Engineer: The target is a sensor histidine kinase from Actinomycetes, or possibly one domain of it: MASQQDCRDRYALVDQLQDLAKQFRSTTGRTCEVSVSGDAGQLAPEAWLAVVRTAQEALTNAHKHAPDAQVMMDLRCAQDWCELEVRDTGGTSGESTGNGYGLVGMRERAELIGGTLDAGPVDEGFRVRLRVPA

The starting design is an 82-residue minibinder: SSKKKLSDSIKDDLRKALKKFSELFEELLEALDDGHGKGKDHGDDDDHDDENDDDSIDLLDQELNDLFDELMFKLRRRKRRA

Predicted starting complex, target first:
């Protein structure tokens, strides 16, 4: 009985990540790509709230610590989990460990909902990766 | 079945929170740009007390964390009222 428009009421997480990217681009003038795979509309409210907050923190950190880098957000959802990844191409701060990036708080929020946080330097930048149960 | 979606009260709280998250996030990014884009060479050191930019960023970050904690508490408490 529900129309297709009604079925889209549950896609808030993807819209929120795209809105964050738009705000980032508008405010900072920097690029921010978003890619989504899988069914992102099925997370419990607690999990998607943690995903949104972690995305905000990761974007803030990328702007603070890698202001010239490209930023990419990727949301991958599988049957049992969804994974947010925010990566920048900082390049010049290969030894930046992210110790001052608020990672303790991010990790605590991940653990609160039964998820895990993995963050650190990667080939050309820094990566924050949050996996939450779905 | 009658319980096919979140209660209207919870949806309303989440919608308000997302709007507030968006507003605070934008303010945080703007605060970073102001400190980042302003050269200290032309400003007075007394007027450019760097704690103003750092304090604003810390304050906004704290507000975002407080908002998250409040919403998370409401969501988790809701499940325990049964």
């Amino acid at each position: 009985m529900a129309s297709q428009q009604d079925c889209r009421d549950r896609y808030a997480l993807v819209d929120q990540l795209q809105d964050l990217a738009k705000q980032f681009r508008s405010t900072t003038g920097r690029t921010c790509e978003v890619s989504v795979s899988g069914d992102a509309g099925q997370l419990a409210p607690e999990a998607w709230l943690a995903v949104v907050r972690t995305a905000q923190e990761a974007l803030t950190n990328a702007h603070k610590h890698a202001p010239d880098a490209q930023v990419m957000m990727d949301l991958r959802c599988a049957q049992d989990w969804c994974e947010l990844e925010v990566r920048d191409t900082g390049g010049t701060s290969g030894e930046s460990t992210g110790n001052g990036y608020g990672l303790v708080g991010m990790r605590e929020r991940a653990e609160l909902i039964g998820g895990t946080l993995d963050a650190g330097p990667v080939d050309e930048g820094f990566r924050v990766r949050l996996r939450v149960p779905a | 079945s009658s319980k096919k979606k979140l209660s209207d009260s919870i949806k309303d709280d989440l919608r308000k929170a997302l709007k507030k998250f968006s507003e605070l996030f934008e303010e945080l990014l703007e605060a970073l740009d102001d400190g980042h884009g302003k050269g200290k060479d032309h400003g007075d050191d007394d007027d450019h007390d760097d704690e103003n930019d750092d304090d604003s960023i810390d304050l906004l970050d704290q507000e975002l964390n407080d908002l998250f904690d409040e919403l998370m508490f409401k969501l988790r408490r809701r499940k325990r009222r049964a």

Where do they meet?

Analyst: On a mostly helical face of the target. Binder helix 1 runs along target L20, Q23, T27, Q56 and H63, while binder helix 3 covers target P45, E46, L49, R53 and R109. All structures and binding changes here are computed predictions, with no measurement to confirm them.

Engineer: Call the best design so far the reference. In the first round, how does the binder swap F25W fare against it?

Analyst: About equally, by prediction. F25, in helix 1, rests against target L20, Q23, Q56 and L59. Tryptophan keeps those contacts, reaches target F24, and hydrogen-bonds to T60 and the Q56 backbone. The site seems to accept a larger ring without rewarding it, so F25 stays.

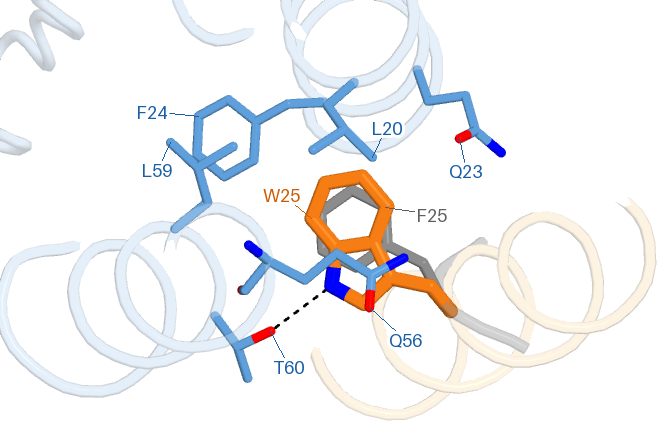
F25W, with the old side chain gray, the new one orange, and target L20, Q23, F24, Q56, L59 and T60 blue. Dashes in these pictures mark polar contacts in a single prediction; the description keeps to bonds found in a majority of the models.

Engineer: Does L29S reduce affinity for the target?

Analyst: Yes, it is predicted to. L29, a turn further along helix 1, nestles among target F24, T27, T28 and H63, whereas serine reaches only T27. Binder S22 also loses its backbone hydrogen bond to target Q23, and binder H36 leaves target P67. A small polar group probably cannot fill the leucine's space. L29 stays.

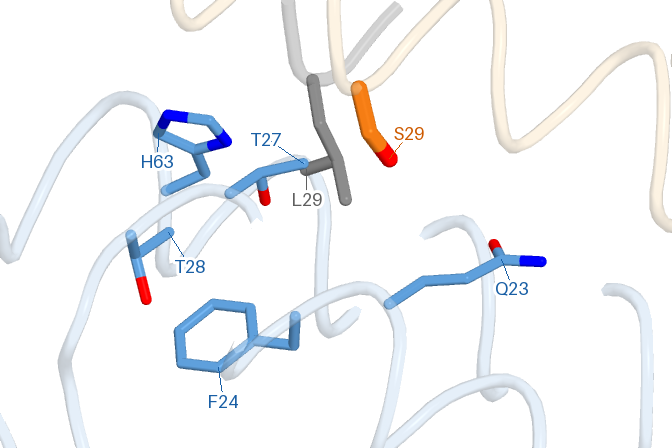
L29S beside target Q23, F24, T27, T28 and H63.

Engineer: How does E30K stack up against the reference?

Analyst: Roughly level in predicted binding. E30, in helix 1, lies against target T27, which lysine only grazes. Neither that contact nor the charge appears to matter much, and the reference is unchanged.

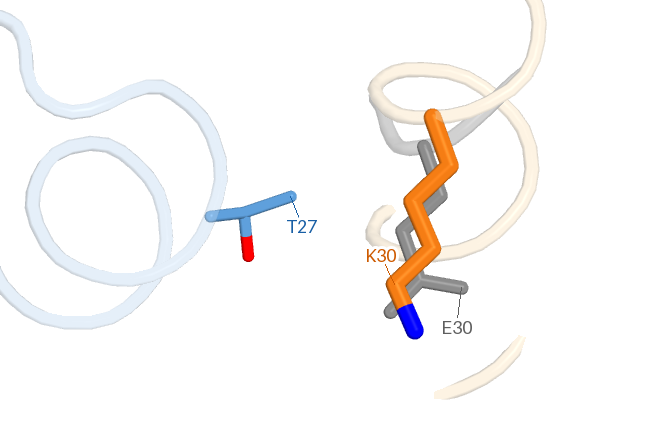
E30K beside target T27.

Engineer: What's the verdict on L14M/L32I?

Analyst: Favorable: binding is predicted to be stronger, and this becomes the reference. Both swaps are in helix 1. L14 hardly reaches target P45 and W48, while the longer, flexible methionine settles against them. Isoleucine at 32 keeps leucine's contacts with target H63 and K64. Better nonpolar packing by M14 is a plausible cause, but neither swap is tested alone.

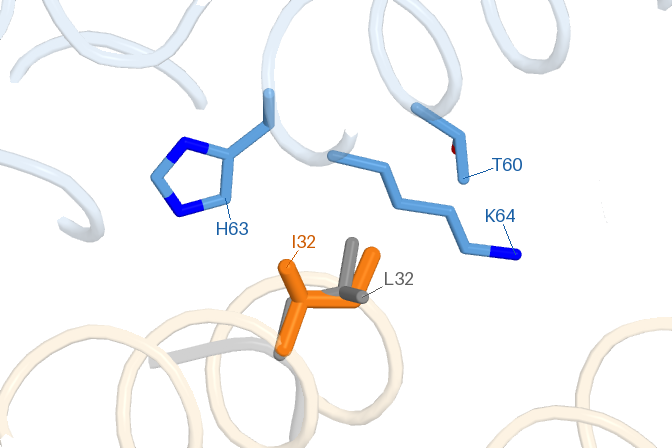
L32I beside target T60, H63 and K64.

Engineer: Is N65D/L75Y affinity-enhancing, affinity-reducing or neutral?

Analyst: Affinity-reducing, as modelled. In helix 3, N65 hydrogen-bonds to target R53 and R109. Aspartate makes these salt bridges, but puts negative charge near target E57. L75 touches target P45 and E46, while tyrosine keeps only P45, and binder L29 loses target T28. Repulsion or poorer packing could outweigh the salt bridges. Neither swap is kept.

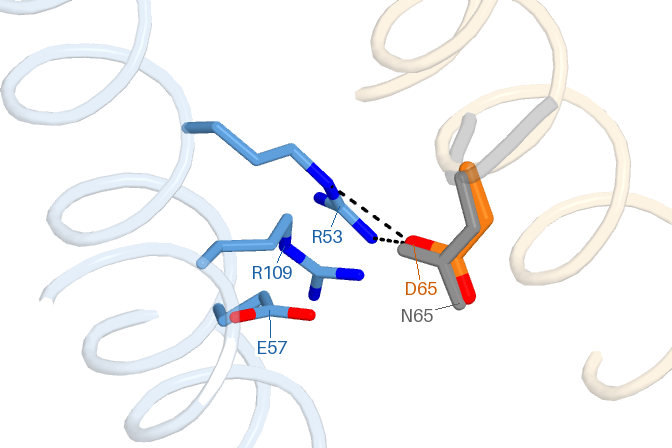
N65D beside target R53, E57 and R109.

Engineer: How does F25L/D61L fare?

Analyst: Far worse in the prediction, so it is dropped. The variant has no reliable placement on the target, leaving only the old contacts to go on. It removes the ring lying against target L20, Q23, Q56 and L59, along with the helix 3 salt bridge from D61 to target R53. Either loss could contribute.

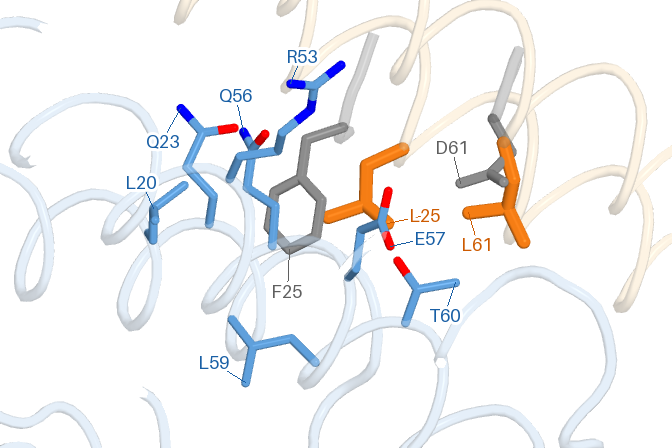
F25L/D61L with target L20, Q23, R53, Q56, E57 and L59.

Engineer: Does F25L/D33R reduce affinity?

Analyst: Yes, predicted affinity falls sharply. Leucine at 25 holds target L20 and Q56 but loses Q23 and L59. D33, also in helix 1, only skims target T27, T28 and H63 in this reference, and arginine hydrogen-bonds to the T27 backbone. An underfilled site at 25 is a likely cause, though D33R may share the blame. The reference stands.

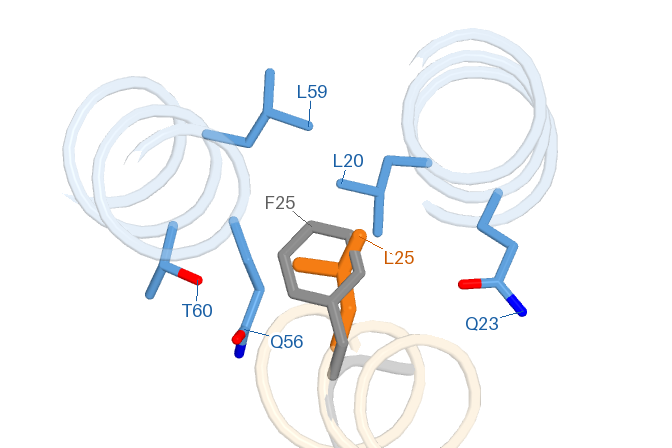
F25L beside target L20, Q23, Q56, L59 and T60.

Engineer: Where does F25L/L60Y/K79R stand against the reference?

Analyst: Far behind on computed binding, and it is discarded. In the reference's helix 3, L60 has no lasting target contact and K79 leans on target E46. The variant's position is too uncertain to read new contacts. F25L is common to these large losses, which points to the missing ring without isolating it.

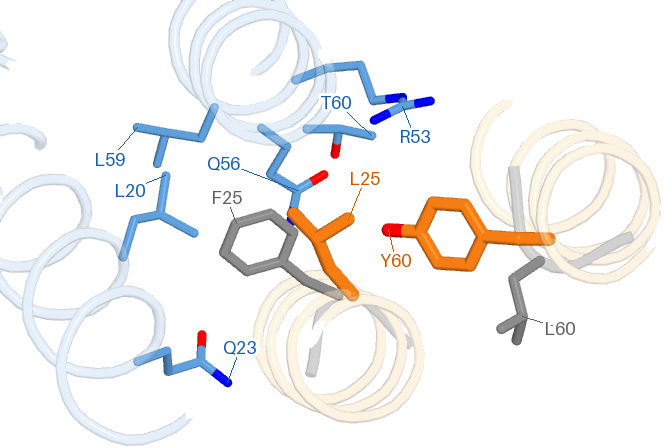
F25L and L60Y, laid onto the earlier design's pose, with target L20, Q23, R53, Q56, L59 and T60.

Engineer: What's the binding verdict on A17W?

Analyst: Favorable, with stronger binding expected. Alanine at this helix 1 position makes no steady contact, whereas tryptophan reaches target W48, L49 and V52. Binder F21 shifts from target L49 to V52 and R53, and binder L64 leaves target R53. This lone swap earns the credit, probably because its broad ring covers a hydrophobic patch. W17 joins the reference.

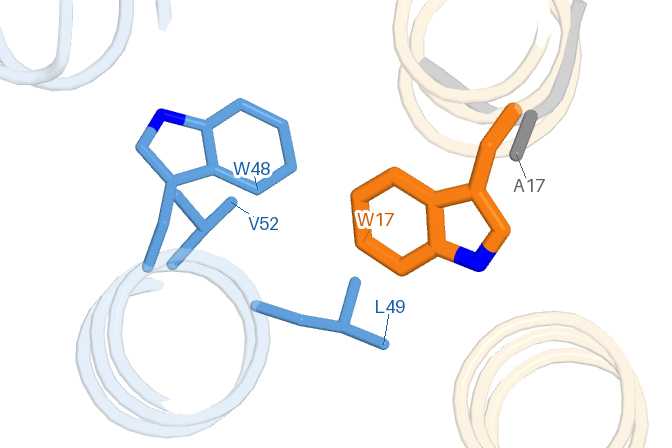
A17W beside target W48, L49 and V52.

Engineer: How would you categorise S22N?

Analyst: As affinity-neutral in the prediction. S22, in helix 1, hydrogen-bonds to target Q23 through both backbone and side chain. Asparagine keeps just the backbone bond, suggesting the other adds little. S22 stays.

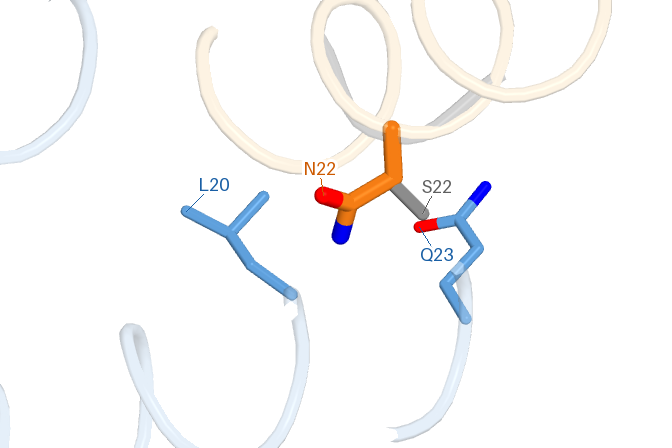
S22N beside target L20 and Q23.

Engineer: How does H36L fare against the reference?

Analyst: About equally, as computed. H36, in helix 1, hydrogen-bonds to the backbone of target H63 and rests on P67. Leucine merely brushes those residues and K64. Meanwhile binder K11 gains a backbone hydrogen bond to target Y11, and binder I32 meets target T60. These may compensate, or the histidine may matter little. The swap is not kept.

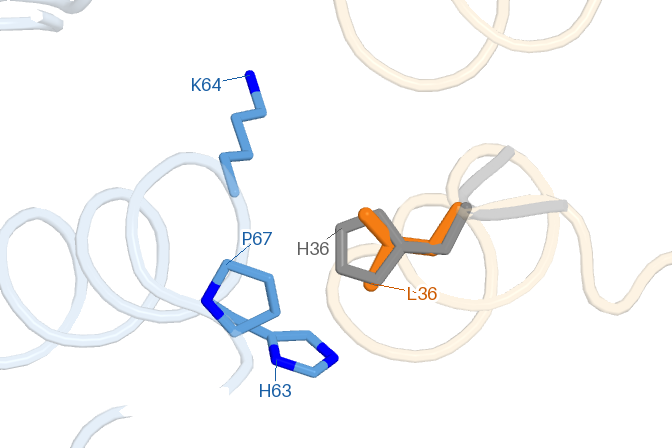
H36L beside target H63, K64 and P67.

Engineer: Does E26S/E30W/D33H lower affinity?

Analyst: Yes, modelled affinity drops. All three sit in helix 1. Position 26 is marginal to the interface before and after, and tryptophan at 30 lies on target T27, which glutamate only grazed. D33 touches and hydrogen-bonds to target H63; histidine touches H63 and T27, with a backbone hydrogen bond to H63 instead. Binder L29 loses target T28 but gains Q23 and a backbone bond to H63. These contacts don't readily explain the drop. The reference holds.

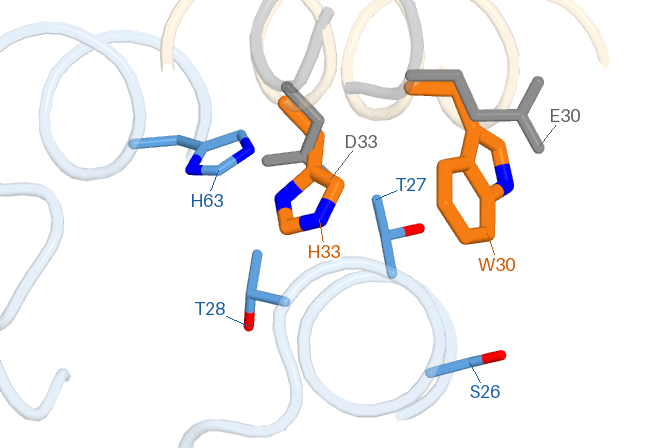
D33H and E30W beside target S26, T27, T28 and H63.

Engineer: How does L28F/R76K/R78Y stack up?

Analyst: Far behind, by prediction. In helix 1, phenylalanine at 28 adds target Q56 to leucine's contact with T60. In helix 3, R76 lies against target L112 and hydrogen-bonds to its backbone, while the shorter lysine scarcely reaches it. Neither residue at 78 engages the target steadily. Elsewhere, binder W17 and M72 lose target W48 and L49 respectively, while binder M14 and L64 gain target L49 and R53. The lost arginine bond or crowding at 28 might be responsible. None of the swaps carries forward.

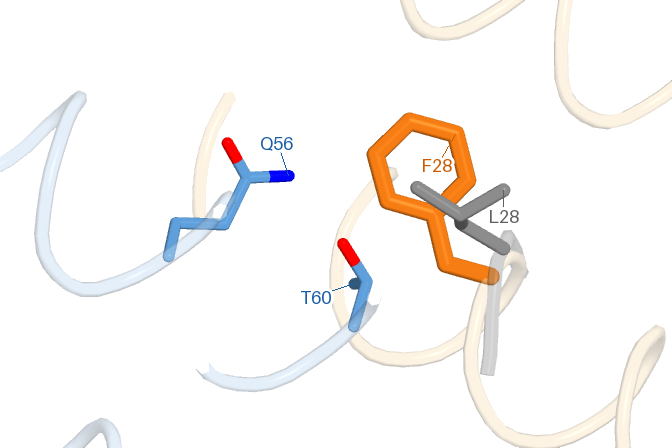
L28F beside target Q56 and T60.

Engineer: And the verdict on F25I/L75R?

Analyst: Unfavorable: much weaker predicted binding, so the reference remains. No trustworthy bound arrangement emerges. The ring at 25 again gives way to a smaller aliphatic group, and a charged residue replaces the leucine against target P45 and E46. That fits a need for an aromatic at 25, but the effects cannot be separated.

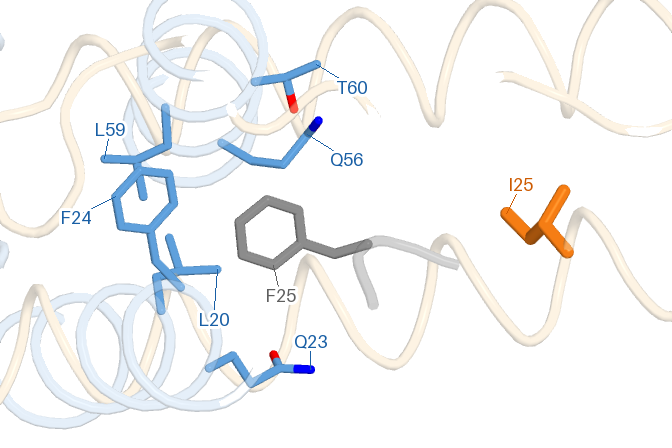
F25I, laid onto the earlier design's pose, with target L20, Q23, F24, Q56, L59 and T60.

Engineer: Which category does S2P/L6W/K79R fall into?

Analyst: Affinity-enhancing, as predicted, and it becomes the reference. L6, in the binder's N-terminal loop, has no stable contact going into this round. Tryptophan there tucks against target Y11, Q42, A44, P45 and W48 and hydrogen-bonds to the L43 backbone. R79 forms a salt bridge with target E46, where lysine simply made contact, and position 2 stays unengaged. Binder M14 gains target L49 as binder W17 loses target W48. Anchoring of the loop by W6 is an appealing explanation, but R79 may help too.

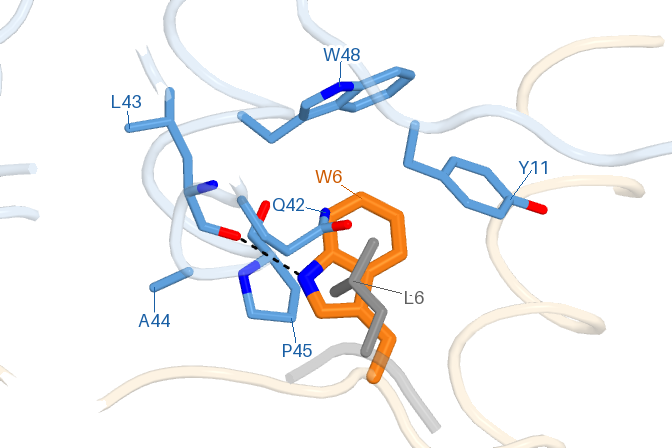
L6W beside target Y11, Q42, L43, A44, P45 and W48.

Engineer: How does K5Q/L18V/S22N fare?

Analyst: About equally in the prediction. Loop residue 5 goes from no steady contact to brushing target Q42. In helix 1, valine at 18 keeps target W48 but loses leucine's reach to Q16, and N22 again retains only the backbone bond to target Q23. The lost contacts seem dispensable, but the swaps are not adopted.

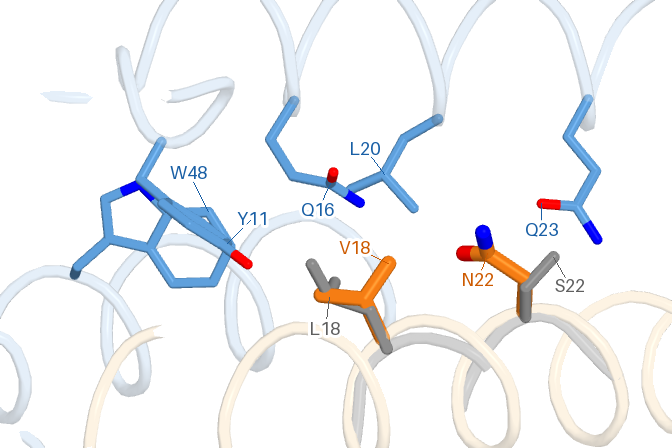
L18V and S22N beside target Y11, Q16, L20, Q23 and W48.

Engineer: Does I32A/F68M/R79A reduce affinity?

Analyst: Yes, the predicted loss is large. Alanine at 32 keeps target K64 but loses H63, and alanine at 79 gives up the salt bridge to target E46. In helix 3, methionine at 68 meets target L49, A50, R53 and R109 as phenylalanine does, though without a flat ring. Binder F21 loses target V52, while binder L64 gains target R53 and binder K4 a backbone bond to target Q42. Trimming several interface side chains probably adds up, but their shares are unknown. The variant is set aside.

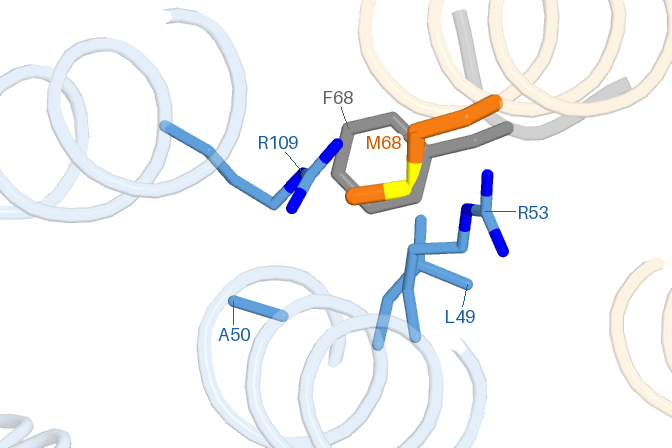
F68M beside target L49, A50, R53 and R109.

Engineer: Which design is best overall?

Analyst: The one carrying S2P/L6W/L14M/A17W/L32I/K79R. It is predicted to bind far better than the start, with a confidently modelled interface: SPKKKWSDSIKDDMRKWLKKFSELFEELLEAIDDGHGKGKDHGDDDDHDDENDDDSIDLLDQELNDLFDELMFKLRRRRRRA

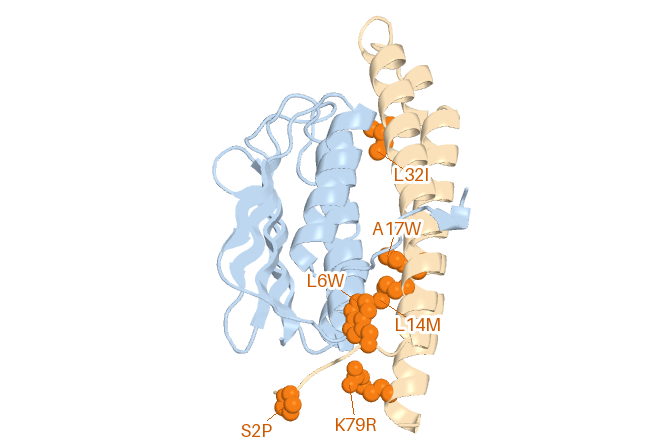
The whole final complex, with the target pale blue, the binder pale orange, and side chains that differ from the start as orange spheres.

Engineer: So what does this target want from a binder?

Analyst: The predictions favor large hydrophobic side chains over target P45, W48, L49 and V52. Binder W17 is the clearest case, while W6 and M14 arrive alongside other swaps. They also favor an aromatic at binder position 25, either phenylalanine or tryptophan, and leucine's bulk at 29. Combined swaps suggest keeping a branched hydrophobic residue at 32 and, on helix 3, F68 and L75 for packing, D61 and N65 facing target R53, R76 reaching the backbone of target L112, and a positive charge at 79 beside target E46.

Binder positions 18, 22, 30 and 36 tolerate some change. The predictions argue against serine at 29, leucine or isoleucine at 25, and shrinking several contact residues at once. Nor do they reward every added hydrogen bond or salt bridge, so check what packing a swap gives up and which charges lie nearby.